Designing a minibinder against a bacterial antibiotic biosynthesis monooxygenase

How does a small helical protein hold on to a surface where greasy side chains lie among charged ones? Covering nonpolar groups is generally favorable, but stripping water from a charge has a cost that new interactions must repay. Our target, a bacterial antibiotic biosynthesis monooxygenase, poses this problem across a site made of helices, strands and loops.

The target sequence is: MIIHQREVAYSEDYEKFFQALVKAKSHLEKKFPEVSVELMYNLAGQRGWATIQTRYRSLADYERIDGEMDKDEEYVALLRSVIGDTGQLPTDQFFRVIETA

The starting binder, 94 residues long, is: GPPTALERIIAGDPELREAVEFSSSMSFMASAPFAEKANLAQLRAFAAYLEEVDRQLSAMVAELGPDPPHRARKRSLGRRFKANVERVIREDAS

Here is the predicted structure of the unmutated complex.
């Protein structure tokens, strides 16, 4: 299992930002039911930041879905609208899940 | 009004302009719209960030075989974005 984690800053006008994230999550999960997205924001720590975790069954699935979503105009339009307008760079991390049971 | 830093960076590179405007910077470069408000120093840091993420992703996916076309294209675009940032910085320094 692979997790892609993106952290993005948001501004005071954040309602449209979060509405677009919810729509993007729904679009991706509908198109690929094997994918799950978790949306969260910092309760403490770097407040004013959102975290998007997307879970893929495998690295091969990540690469395939990443390539397919590049061609999905609706999804790309949603992603363009989820930008925090703070000028702060997002971060990306990729995790391989350690299987424990 | 005057062109933004981002507009200067993509000037004269239609493939890079398309990537910034339409998609793909594409799924993981798709944070480019925040870049529309960024100054040159922030865009240079962003270019370095994109290059490092692509390097790490390329190493991670190498076990799947040769680079798929979309990965190679993203790498090429990232390199050109960085080159164009440096060009614009040189223009401002003269």
């Amino acid at each position: 299992m692979i997790i892609h984690q993106r952290e993005v800053a948001y501004s005071e006008d954040y309602e449209k930002f979060f509405q677009a994230l919810v729509k993007a999550k729904s679009h991706l999960e509908k198109k690929f039911p094997e994918v799950s997205v978790e949306l969260m924001y910092n309760l403490a720590g770097q407040r004013g930041w959102a975290t998007i975790q997307t879970r893929y069954r495998s690295l091969a699935d990540y690469e395939r879905i990443d390539g397919e979503m590049d061609k999905d105009e609706e999804y790309v339009a949603l992603l363009r609208s989820v930008i925090g307008d703070t000028g702060q760079l997002p971060t990306d991390q990729f995790f391989r899940v350690i299987e424990t049971a | 009004g005057p062109p933004t830093a981002l507009e200067r960076i993509i000037a004269g590179d239609p493939e890079l302009r398309e990537a910034v405007e339409f998609s793909s910077s594409m799924s993981f470069m798709a944070s480019a719209p925040f870049a529309e408000k960024a100054n040159l120093a922030q865009l240079r840091a962003f270019a370095a960030y994109l290059e490092e993420v692509d390097r790490q992703l390329s190493a991670m996916v190498a076990e799947l075989g040769p680079d798929p076309p979309h990965r190679a294209r993203k790498r090429s675009l990232g390199r050109r974005f960085k080159a164009n940032v440096e060009r614009v910085i040189r223009e401002d320094a003269s």

All the structures here are models, and every effect on binding is a computed estimate that no experiment has tested. Each trial alters the running best and is compared with it.

What happens with L57Y, which puts an aromatic ring on the binder's fourth helix? Computed binding stays about level. Leu57 rests against the target's Phe94, and tyrosine keeps that contact while also reaching target Tyr62. Elsewhere, binder His70 loses its hold on target Glu63, so gains and losses may cancel. The starting design remains the running best.

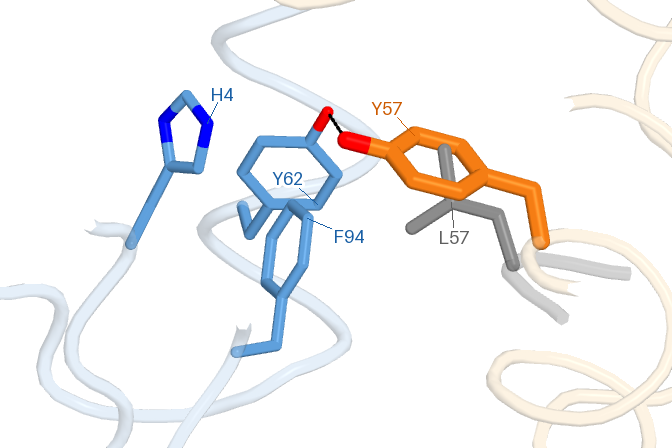
L57Y, with the old side chain in gray, the new one in orange, and target His4, Tyr62 and Phe94 in blue. Each close-up shows one of several predicted models, with close polar atoms joined by dashes; some don't hold up in repeat predictions, and the text doesn't count them.

How does the binder take three polar substitutions together, F28H/S31D/M60Q? It scores about the same as the running best. His28 lies against target Arg6, Ile83 and Pro90, where phenylalanine only grazed Arg6, and Asp31 settles against target Ile83. Gln60 trades methionine's packing on target Leu59 and Phe94 for a hydrogen bond to Arg96. The individual effects cannot be separated, and none of the three is kept.

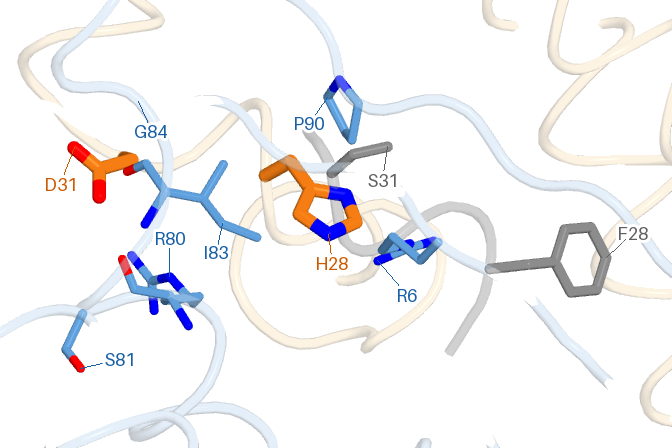
F28H and S31D near target Arg6, Ile83 and Pro90, with the old binder laid onto the new pose.

What about M26K, which adds a positive charge to the third helix? The modelled interaction is essentially unchanged. Binder Met26 has no consistent partner at this stage, whereas lysine lies against target His4 and Arg6 and hydrogen-bonds to the latter through its backbone. The added contacts bring no evident advantage, and methionine stays.

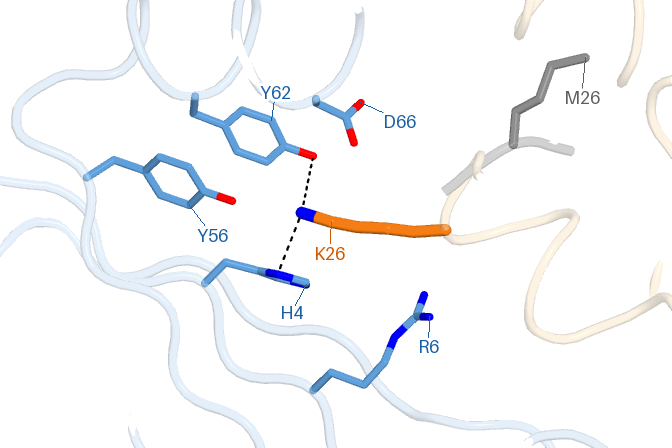
M26K near target His4 and Arg6, with the old binder superimposed on the new pose.

Does V61M, a longer side chain on the fourth helix, make a difference? Computed binding goes up. Valine touches target Leu59 and Glu63, while methionine touches Leu59 and Tyr62. A flexible nonpolar chain plausibly finds a better partner in the ring than valine had in the acid, though hydrogen bonds also rearrange elsewhere. V61M is carried forward.

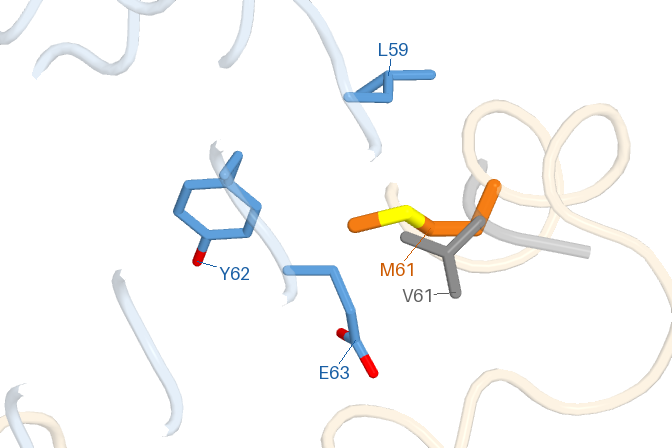
V61M beside target Leu59, Tyr62 and Glu63.

What follows when S24G removes a side chain from a binder loop? The variant scores level with the running best. Ser24 hydrogen-bonds to target Asp70 through both backbone and hydroxyl, while glycine only brushes Asp70 and Val76. The backbone of binder Ser25 picks up a bond to Asp70, which may compensate. The substitution is set aside.

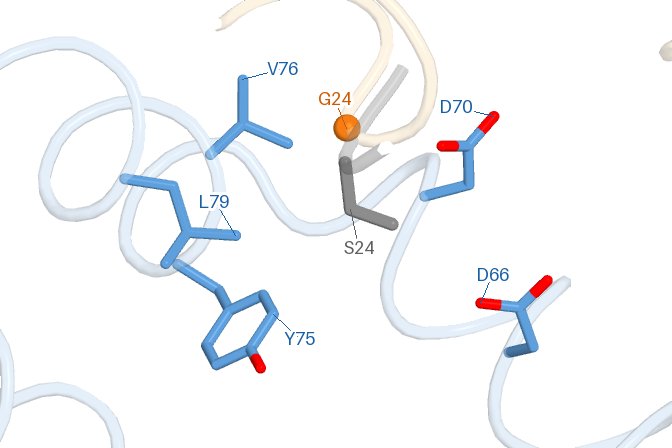
S24G with target Asp70, Tyr75 and Val76.

And if F46L replaces a ring on the fourth helix with a branched chain? The modelled interaction gets stronger. Both residues sit against target Leu89, but the pose shifts: the backbones of binder Val20 and Ser23 now bond to target Arg80, and binder Met26 meets target Arg6. The smaller side chain may let the whole binder seat more comfortably. This becomes the running best.

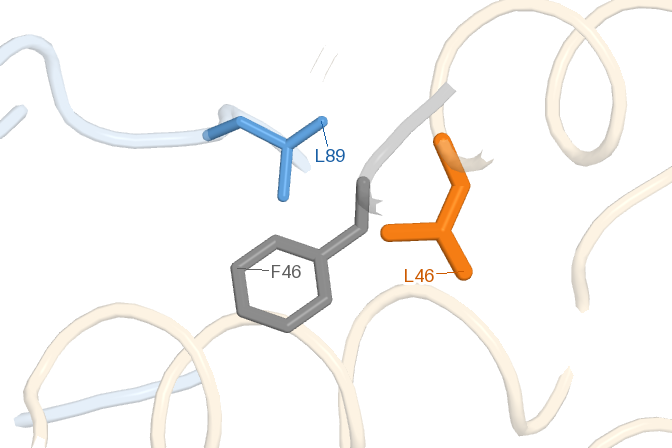
F46L next to target Leu89.

How much does M60L, one nonpolar residue for another, matter on the same helix? Computed binding goes down sharply. Binder Met60 nestles against target Leu59, Tyr62 and Phe94, whereas leucine scarcely reaches Leu59 and Phe94. Its shorter, branched shape probably fits poorly. Glutamine, unbranched and able to bond to target Arg96, was tolerated earlier, although alongside other substitutions. Met60 stays.

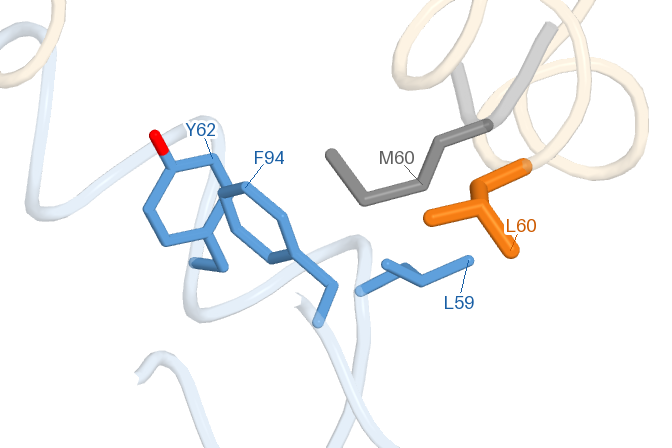
M60L among target Leu59, Tyr62 and Phe94.

What does F22G do, taking a whole ring off the second helix? It is expected neither to help nor to hurt. Binder Phe22 only skims target Asp70, Val76 and Arg80, and glycine retains a faint contact with Arg80. The ring apparently contributes little to the interface, and the running best stands.

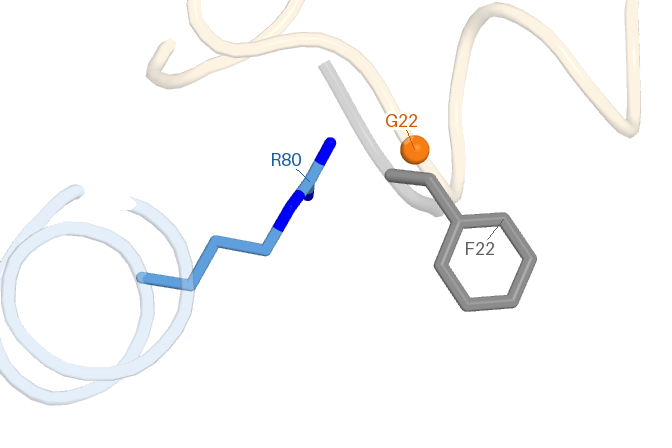
F22G near target Arg80.

Where does R71L leave us, with a charge removed from the fifth helix? It scores above the running best. Binder Arg71 leans on target Glu63, but their salt bridge disappeared when V61M came in. Leucine keeps the packing and adds a backbone hydrogen bond to Glu63. Binder His70 also bonds to that glutamate, and binder Gln56 to the backbone of target Asp92, while binder Leu57 and Met61 lose some packing. Better seating of the helix may explain the gain, and R71L is kept.

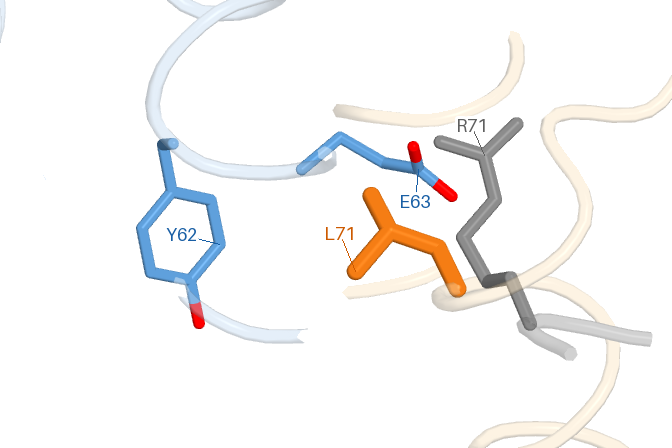
R71L beside target Tyr62 and Glu63.

What comes of the combination S24G/P33A/A45E? Computed binding goes up. Gly24 gives up serine's hydrogen bonds to target Asp70. Ala33 and Glu45, at positions that had no steady partner, lightly touch target Ile83 and Leu89 respectively. These contacts do not explain the gain. S24G alone was neutral in an earlier design, and no single substitution can be credited here. All three are carried forward.

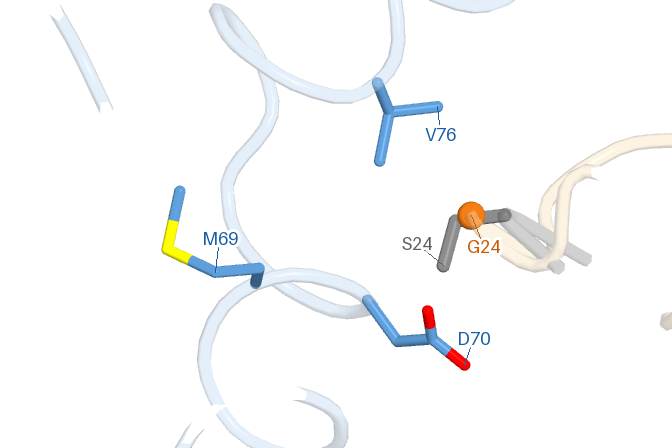
S24G with target Met69, Asp70 and Val76.

Does it matter if E63D shortens an acid on the binder's fourth helix? The modelled interaction holds steady. Aspartate, like glutamate, touches target Leu59 and forms a salt bridge with target Arg96, so either length seems to serve. The binder keeps its glutamate.

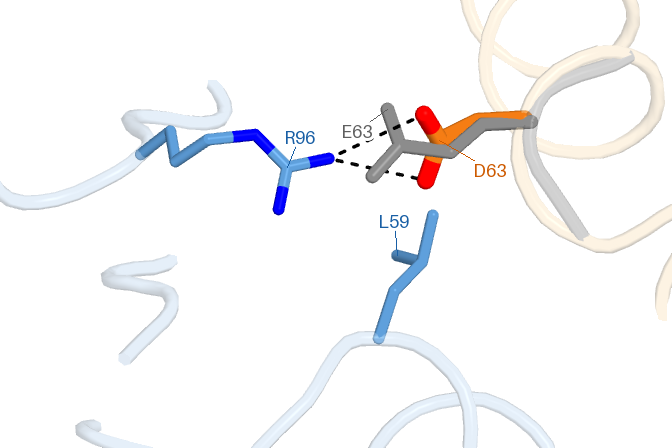
Binder substitution E63D beside target Leu59 and Arg96.

How does Q56Y fare, placing a ring opposite a target strand? It scores on a par with the running best. Binder Gln56 bonds to the backbone of target Asp92 and rests on Phe94. Tyrosine bonds to the Asp92 side chain instead and lies against both residues. This looks like an even exchange, and glutamine stays.

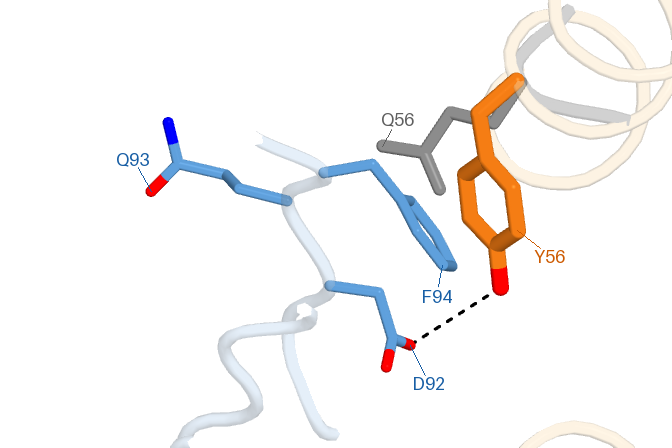
Q56Y alongside target Asp92, Gln93 and Phe94.

What should we expect from P69K, at the start of the fifth helix? Computed binding hardly moves. Lysine could in principle pair with target Glu63, but like proline it makes only glancing contact, with no salt bridge. Proline is retained.

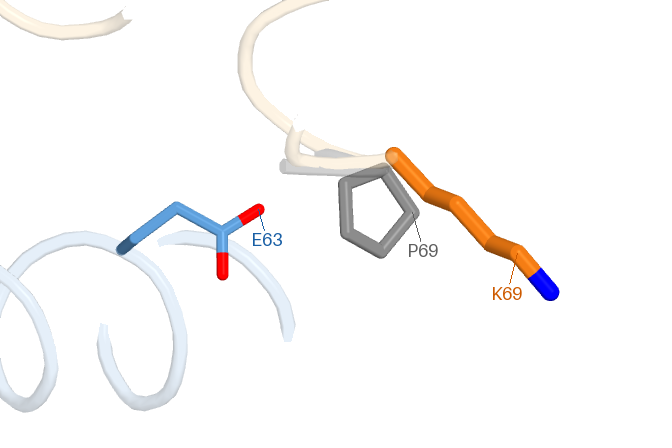
P69K near target Glu63.

Suppose L46W brings an indole ring to the fourth helix: what then? It is expected to hurt. Tryptophan still meets target Leu89, but the pose shifts. Despite new contacts elsewhere, binder Ser23 loses its backbone bond to target Arg80, and binder Met26 leaves target Arg6 and Leu79. Since leucine also outscored phenylalanine, aromatic bulk here probably disturbs how the binder sits. Leu46 stays.

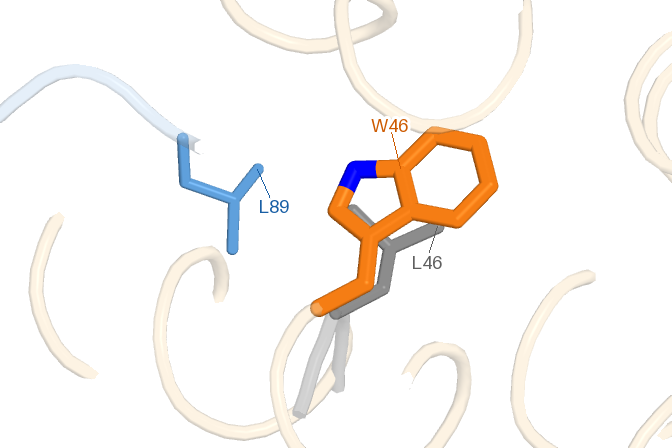
L46W next to target Leu89.

What if E63S turns the binder's acid into a small alcohol? The modelled interaction is about as strong as before. Glutamate's packing on target Leu59 and its salt bridge with Arg96 give way to a hydrogen bond with that arginine. The charge therefore appears dispensable, but the running best is unchanged.

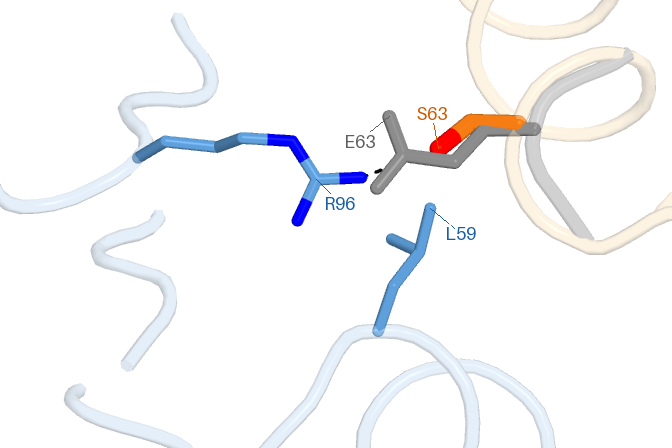
Binder substitution E63S with target Leu59 and Arg96.

Does A30T, adding a branch on the third helix, change anything? Computed binding remains much the same. Alanine and threonine both rest on target Pro90, and binder Glu45 gains packing against target Leu89. There seems to be room for threonine but no reward, so alanine is kept.

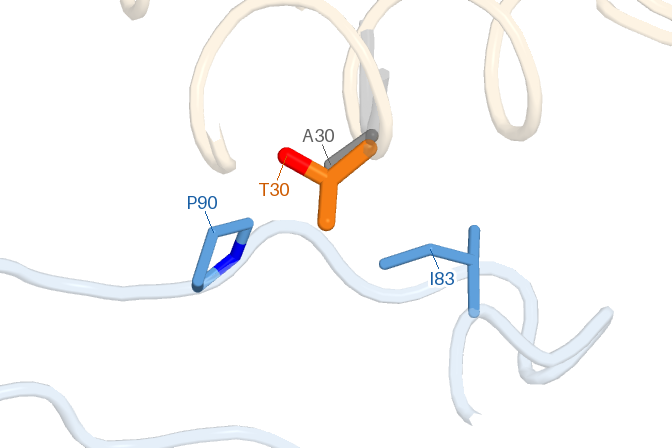
A30T near target Ile83 and Pro90.

The best design overall carries S24G/P33A/A45E/F46L/V61M/R71L. Its computed binding is far above that of the start, and its interface is predicted with confidence.

Its sequence is: GPPTALERIIAGDPELREAVEFSGSMSFMASAAFAEKANLAQLRELAAYLEEVDRQLSAMMAELGPDPPHLARKRSLGRRFKANVERVIREDAS

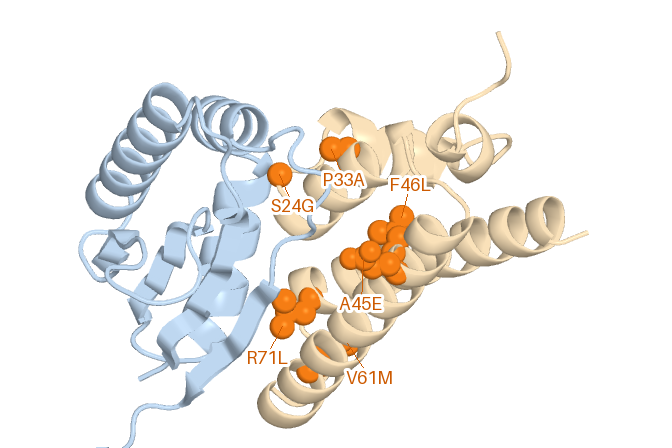
The whole final complex, with the target in pale blue, the binder in pale orange, and side chains that differ from the start as orange spheres.

So what does this target want from a binder? The predictions favor well-fitted nonpolar side chains over its greasy patches. Binder Met60 covers target Leu59, Tyr62 and Phe94, with binder Leu64 alongside, and methionine is preferred to valine at binder position 61, although its contacts do not all persist. At binder position 46, facing target Leu89, leucine is preferred to either aromatic residue tried. Binder Met26 and Met29 cover target Leu79 and Ile83, while binder Ala30, Phe34 and Tyr49 line the target loop from Gly87 to Pro90.

Around these patches, the favored models use the binder's backbone to bond to target Arg80 and Glu63, with leucine preferred to arginine at binder position 71. Binder His70 and Lys74 engage target Asp66. Binder positions 56 and 63 each accept more than one hydrogen-bonding side chain, and S24G/P33A/A45E is supported only as a set. The predictions argue against leucine at binder position 60 and bulky rings at 46, and against assuming that an added contact or a nearby opposite charge will improve computed binding.